Interviewer: The target is an ArsR family transcriptional regulator: MEESTAESCCNVVHVETVALVREASLPEQEVTELAAVFAVLGDPTRIRILRALSVSEMCVCDLAAALQMTQSAVSHQLRLLRNLRIIKRRKSGRMNYYSLDDDHILNLFETGLHHVSHR

The starting minibinder is: GGGEDEEEADEEQQRKGAEMWKIGMAIERKIVLYARKHNASEKILQKYLKKILDIVLEYLALEGPDDKIDKKYKKKLAKKYKEFVKEVKASQ

Predicted starting complex, target first:
């Protein structure tokens, strides 16, 4: 018989496990920032843009065509993604080409995609 | 030449974006701390964390540095924090 189940609040089962989890907790600053990053990535429009850029470096015109969006709408999204350093810009003559800037963001995207995909 | 001037403007825009992100994250941290201290509901907490993030993302999608726009968005963030505190107090 386990005495802790009779006397503990909310039927806490294993005190040592709870202690290990608390020791592994992230500082609130990291929790907040990580949650914000996931919220940024959790937008369907931004997912479509990131998928396109994971396949090829692209300019605004080609992105707009591929995604059936206006150039203004694409540019809007590209500005915020670039300011967050999720994508980067390369100039070639008068053209601007965009690509993913952060391998960790790419890996996170691909892992999520693998999780939701079916055979 | 002209390419270097554009790169300096881009770096300035990215620097201002990083600053606004930091301000937004600092306000979110204040929201979390206040909510914990005053036992605010999880629903109110998540509502205002999302509102702060949305304001920051709206700012980051804008073109070009502009002190008037910077002041506007900093005021939006400050106002949203005050609304959060008021809603928590009303729920007590």

Designer: All structures and outcomes here come from computed predictions, not from measured affinities.

Interviewer: What does p.Gly17Ala do in the binder's first helix, where the glycine has no steady target contact?

Designer: Predicted binding is improved, and this variant becomes the parent sequence. Ala17 rests against target Asn83, which also gains a hydrogen bond from binder Gln14. The methyl group probably fills a small gap while steadying the helix.

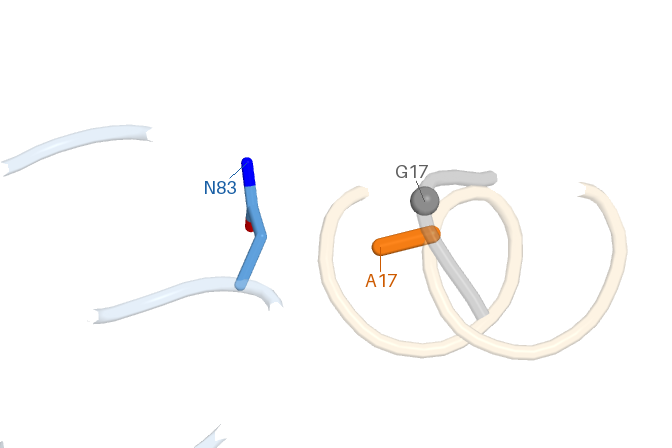
p.Gly17Ala beside target Asn83, with the old side chain gray, the new one orange and target residues blue. The close-ups each come from a single predicted structure, whose polar contacts are dashed; the description keeps to bonds found in a majority of the models.

Interviewer: And p.Gln14Tyr/p.Ala61Met? Gln14 hydrogen-bonds to target Arg82, Asn83 and Arg85. Ala61, in the second helix, touches target His76 and Leu80 and makes a backbone hydrogen bond to Arg79.

Designer: The modelled interface deteriorates sharply. Tyr14 contacts the same residues, but Met61 lacks the backbone bond, and binder Val32 and Arg36 lose target Glu28. The binder may sit differently, though neither mutation can be singled out.

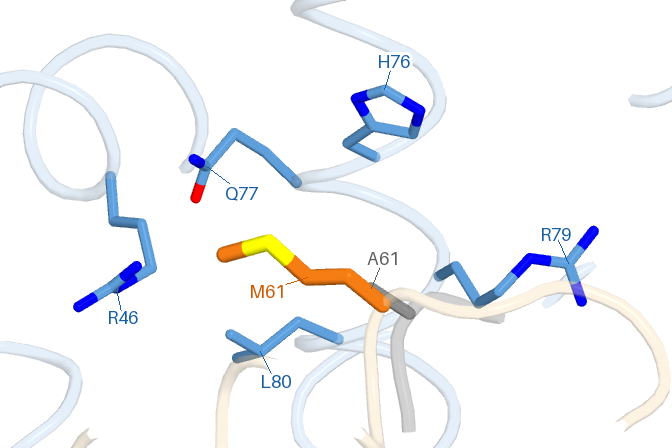
p.Ala61Met near target His76, Arg79 and Leu80.

Interviewer: What about p.Trp21Phe/p.Arg36Gln? Trp21 covers target Ala36, Val40 and Leu84, while Arg36 forms a salt bridge with target Glu28.

Designer: It is far less likely to bind, by the model, which finds no reliable placement. A smaller ring, the missing charge or both could be responsible.

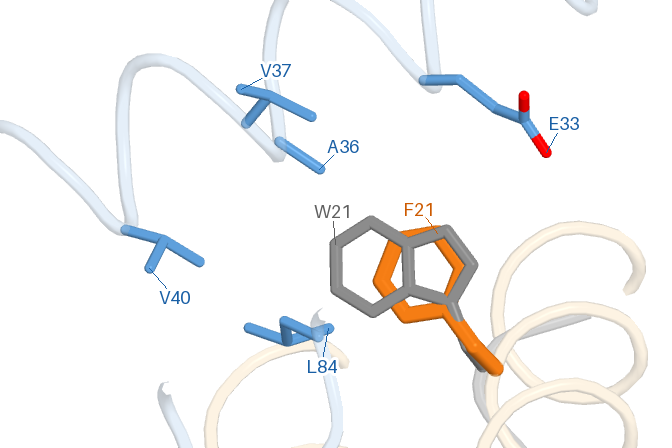
p.Trp21Phe overlaid on the parent's pose, near target Ala36, Val40 and Leu84.

Interviewer: How does p.Asp10Leu/p.Leu53Ile/p.Leu62Gly/p.Glu63Pro fare? Asp10 pairs with target Arg82 and Arg89, and Leu53 grazes target Ala36, Ala39 and Val40. In the loop, Leu62 brushes target Arg79 and Glu63 lies against it.

Designer: Predicted binding is greatly reduced, with no dependable pose. Leucine cannot form Asp10's salt bridges, and glycine and proline may reshape the loop, but their effects are inseparable here.

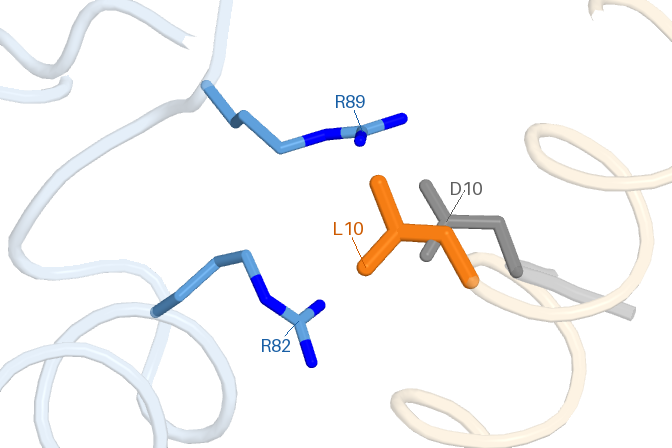
p.Asp10Leu beside target Arg82 and Arg89.

Interviewer: Take p.Leu60Pro/p.Glu63Tyr. Leu60 nestles against target Leu80, Asn83 and Leu84, with a backbone hydrogen bond to Asn83. Glu63 touches target Arg79.

Designer: That brings a large predicted loss, and the binder's position becomes uncertain. Proline plausibly distorts the second helix at a central contact, although Tyr63 may contribute.

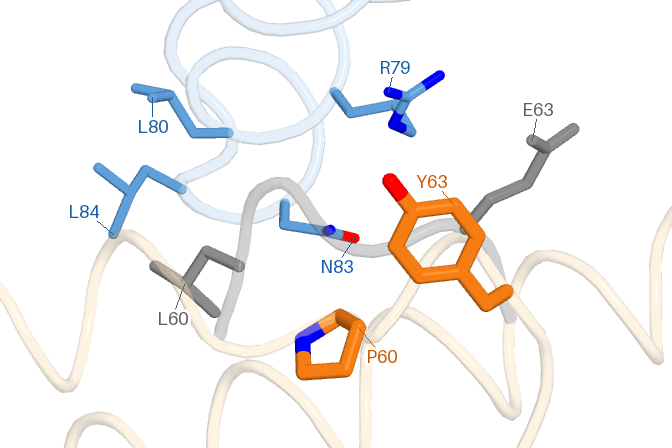
p.Leu60Pro/p.Glu63Tyr overlaid on the parent's pose, near target Arg79, Leu80, Asn83 and Leu84.

Interviewer: What happens with p.Asp10Glu/p.Arg29Thr/p.Lys74Leu? Asp10 bridges to target Arg82 and Arg89, Arg29 hydrogen-bonds to target Gln29, and Lys74, in the third helix, has no steady target contact.

Designer: The modelled interface improves, and all these mutations are carried forward. Glu10 keeps the salt bridges, Thr29 meets target Glu28, and Leu74 makes no lasting contact. Binder Trp21 gains a hydrogen bond to target Glu33. The first helix may settle more snugly, but no single mutation earns the credit.

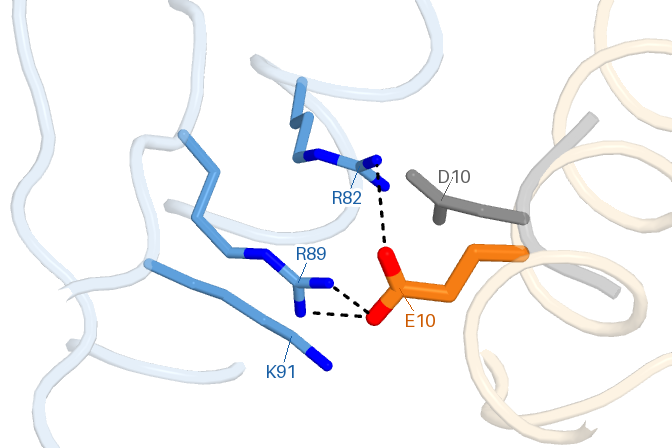
p.Asp10Glu near target Arg82, Arg89 and Lys91.

Interviewer: And p.Glu10Asp/p.Arg36Lys/p.Glu63Ile? The old residues all form salt bridges: Glu10 with target Arg82 and Arg89, Arg36 with target Glu28, and Glu63 with target Arg79.

Designer: Predicted binding is essentially unchanged, so the parent sequence stays. Asp10 keeps its bridges, Lys36 only skims target Glu28, and Ile63 makes a backbone hydrogen bond to target Arg79. Either acid seems to serve at position 10, and the bridges from 36 and 63 look dispensable here.

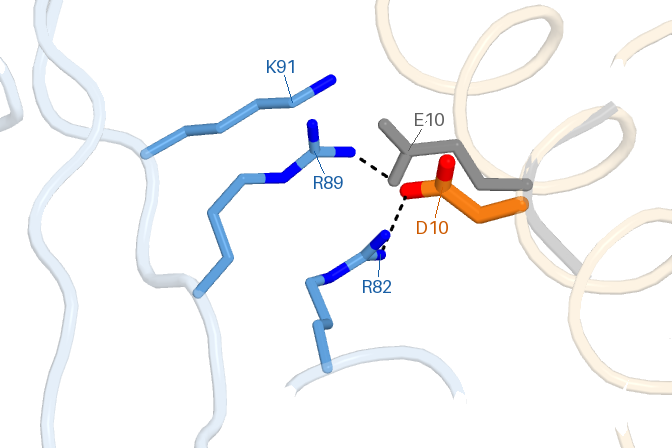
p.Glu10Asp near target Arg82, Arg89 and Lys91.

Interviewer: What of p.Gln13His/p.Trp21Tyr/p.Leu62Glu? Gln13 and Leu62 lightly touch target Asn83 and Arg79, respectively. Trp21 hydrogen-bonds to target Glu33 and covers target Ala36 and Leu84.

Designer: This variant is predicted to bind far worse and has no trustworthy pose. Smaller rings at position 21 have now twice accompanied that result, suggesting that tryptophan's broad surface matters, although neither variant isolates it.

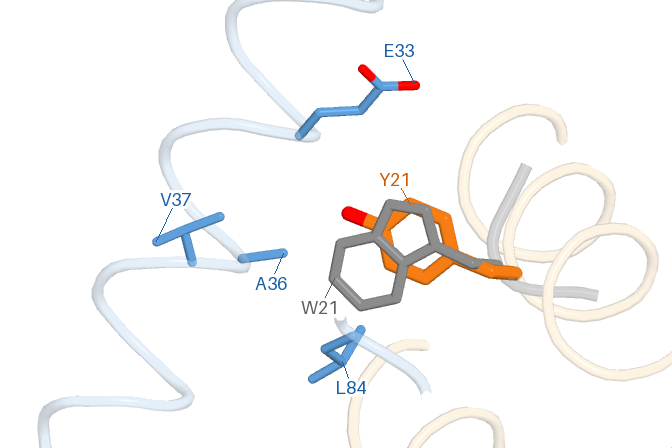
p.Trp21Tyr near target Glu33, Ala36 and Leu84.

Interviewer: Consider p.Leu57Ile/p.Ala61Met. Leu57 touches target Val40, while Ala61 meets target His76 and Leu80, its backbone bonded to Arg79.

Designer: It gives a predicted gain and becomes the parent sequence. Ile57 reaches target Leu80 as well as Val40, Met61 retains alanine's contacts, and binder Leu53 settles against target Ala36. Together they probably fill this hydrophobic patch better. Met61 also appeared in an earlier loss, so context evidently matters.

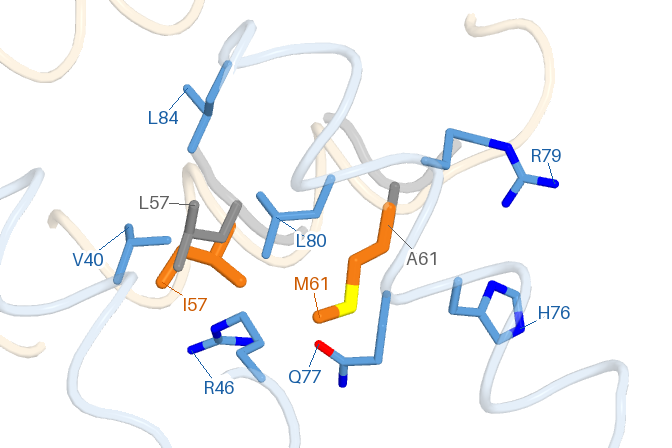
p.Leu57Ile/p.Ala61Met near target Val40, His76, Arg79 and Leu80.

Interviewer: Val32 sits against target Glu28. What does p.Val32Lys do?

Designer: Predicted binding is reduced, even though Lys32 forms a salt bridge with target Glu28 and a hydrogen bond to target Thr32. The contacts don't explain this; perhaps exposed polar bonds cannot repay the loss of valine's compact fit.

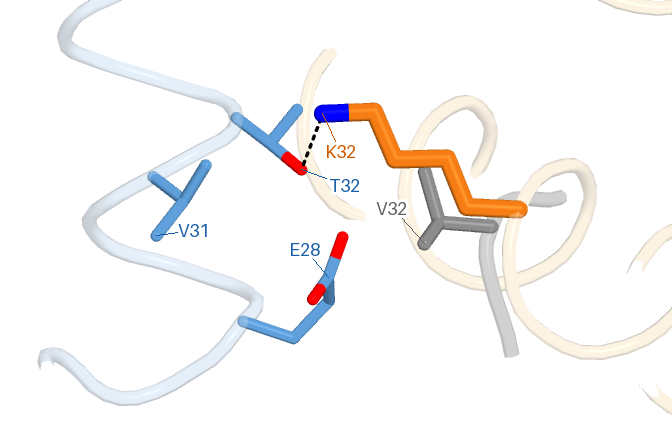
p.Val32Lys near target Glu28 and Thr32.

Interviewer: And p.Gln13Glu, where the glutamine only grazes target Arg79 and Asn83?

Designer: The modelled interface is about as good as before, and the mutation is not kept. Glu13 merely brushes target Arg82, while some contacts elsewhere come and go. The position seems too peripheral for charge alone to help.

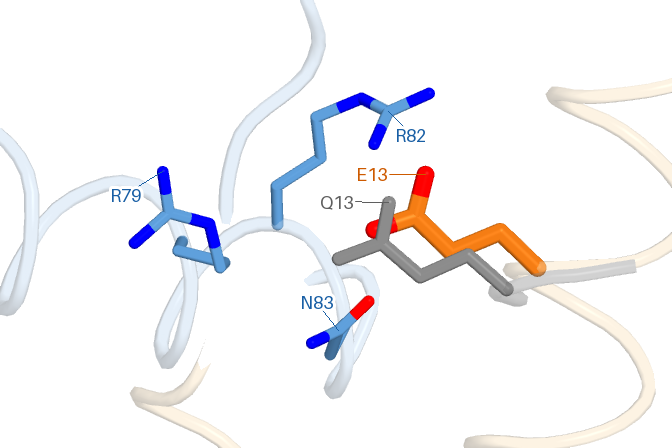
p.Gln13Glu near target Arg79, Arg82 and Asn83.

Interviewer: Suppose it comes within p.Gln13Glu/p.Glu28Ser/p.Met61Ile/p.Leu62Tyr. Besides Gln13's light contacts, binder Glu28 touches target Thr32, Met61 lies against target His76 and Leu80, and Leu62 skims target Arg79.

Designer: The variant is predicted to bind worse. Glu13 now bridges to target Arg79 and Arg82, and Tyr62 remains marginal. However, Ser28 scarcely reaches target Thr32, Ile61 loses target Leu80, and binder Leu53 loses target Ala36. Lost packing may outweigh the new charge pairs.

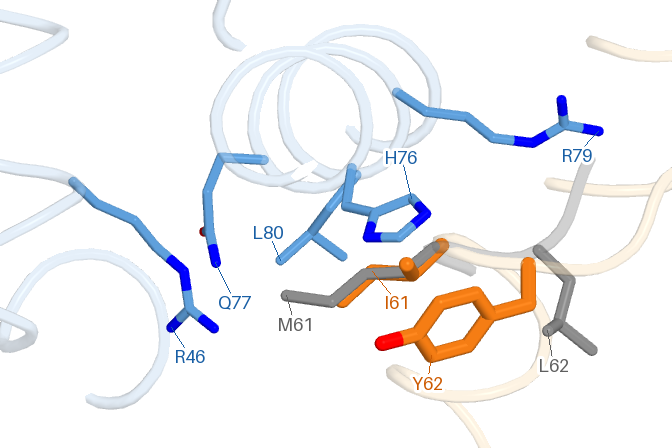
p.Met61Ile/p.Leu62Tyr near target His76, Arg79 and Leu80.

Interviewer: How about p.Gln14Arg/p.Val32Arg/p.Met61Gly/p.Leu62Ile? Gln14 hydrogen-bonds to target Asn83 and Arg85, and Val32 touches target Glu28. Met61 contacts target His76, Arg79 and Leu80, with Leu62 grazing Arg79.

Designer: Predicted binding is sharply reduced. Arg32 adds a hydrogen bond to target Thr32 and Ile62 changes little, but Arg14 sits near the like charges of target Arg82 and Arg85, and Gly61 nearly loses touch with its patch. Repulsion and an unfilled space are both plausible causes.

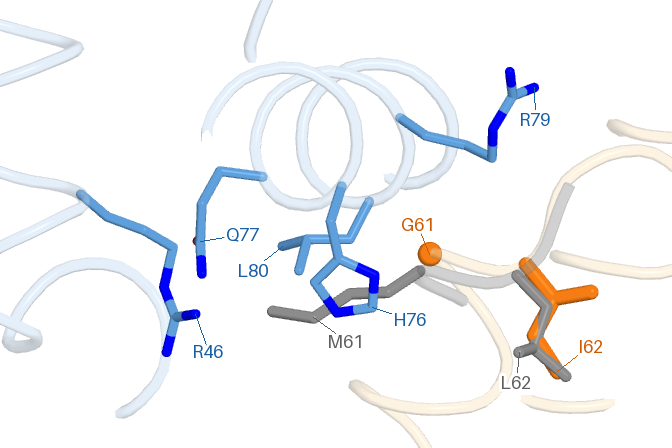
p.Met61Gly/p.Leu62Ile near target His76, Arg79 and Leu80.

Interviewer: What comes of p.Gln14Tyr/p.Glu28Met/p.Leu33Glu/p.Asp70Thr? Gln14 bonds to target Asn83 and Arg85, binder Glu28 touches target Thr32, Leu33 brushes target Glu28, and Asp70 has no steady target contact.

Designer: This one is more likely to bind, by the model, and becomes the parent sequence. Tyr14 hydrogen-bonds to target Arg82 and lies against it and Asn83, while Met28 rests on target Thr32. Binder Glu33 stays marginal, and Thr70 makes no lasting contact. An aromatic ring can suit arginine, and methionine may suit threonine's methyl group. Still, the credit is shared, and Tyr14 also appeared in an earlier loss.

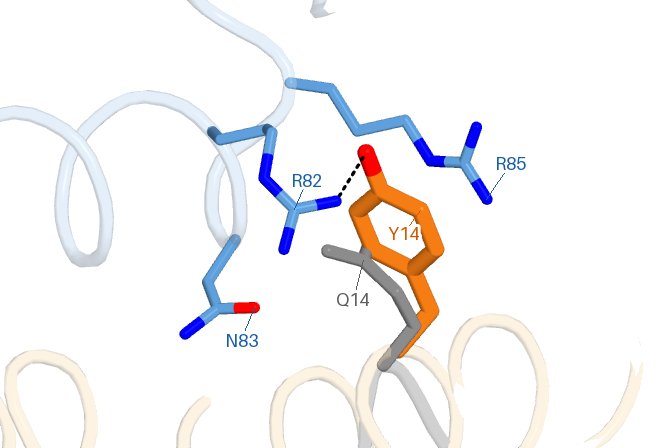
p.Gln14Tyr near target Arg82, Asn83 and Arg85.

Interviewer: Met25 lies across target Glu33 and Ala36. What does p.Met25Lys do?

Designer: It causes a large predicted loss. Lys25 forms a salt bridge with target Glu33 but leaves target Ala36. Binder Trp21 also loses target Glu33, and Met28 loses target Thr32. The charge probably disrupts a closely fitted, largely nonpolar cluster.

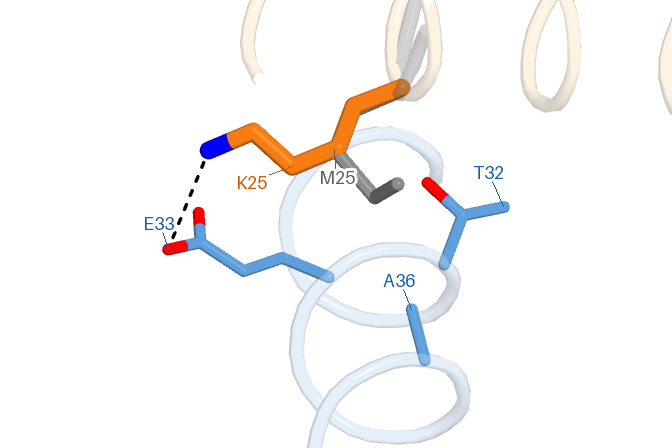
p.Met25Lys near target Thr32, Glu33 and Ala36.

Interviewer: And p.Met28Asn/p.Met61Arg? Met28 touches target Thr32, and Met61 meets target His76 and Leu80, its backbone bonded to Arg79.

Designer: The modelled interface deteriorates greatly. Both new residues keep those contacts, and Arg61 adds a backbone hydrogen bond with target His76, but binder Tyr14 loses target Asn83 and Thr29 loses target Gln29. Polar replacements may suit these spots poorly, especially a positive charge near target Arg79.

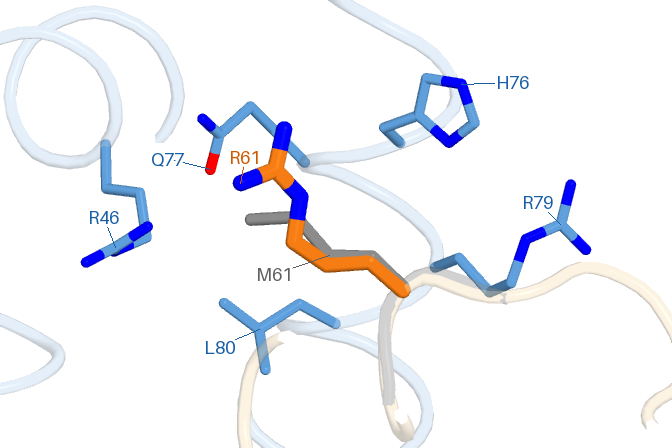
p.Met61Arg near target His76, Arg79 and Leu80.

Interviewer: Which design is best overall?

Designer: The parent sequence established by p.Gln14Tyr/p.Glu28Met/p.Leu33Glu/p.Asp70Thr, which also carries Glu10, Ala17, Thr29, Ile57, Met61 and Leu74. It is predicted to bind far better than the starting design, with a confidently modelled interface: GGGEDEEEAEEEQYRKAAEMWKIGMAIMTKIVEYARKHNASEKILQKYLKKILDIVIEYLMLEGPDDKITKKYLKKLAKKYKEFVKEVKASQ

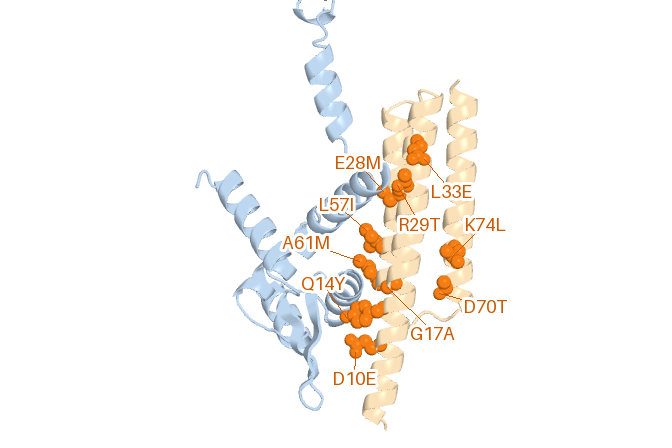
The final complex, with the target pale blue, the binder pale orange and side chains that differ from the start as orange spheres.

Interviewer: What does this target want from a binder?

Designer: The predictions favor a hydrophobic center, with binder Trp21, Met25, Ile57, Leu60 and Met61 covering target Ala36, Val40, Leu80 and Leu84. They favor an acid at binder position 10 for target Arg82 and Arg89, alanine at 17 against target Asn83, and valine at 32 beside target Glu28. Binder Tyr14 and Met28 fit the best design, though their individual value is unresolved.

The predictions argue against lysine at binder positions 25 and 32, even when it makes a salt bridge. On evidence from combined mutations, they also disfavor smaller rings at 21, proline at 60, glycine at 61, and arginine at 14 or 61, near the target's own arginines.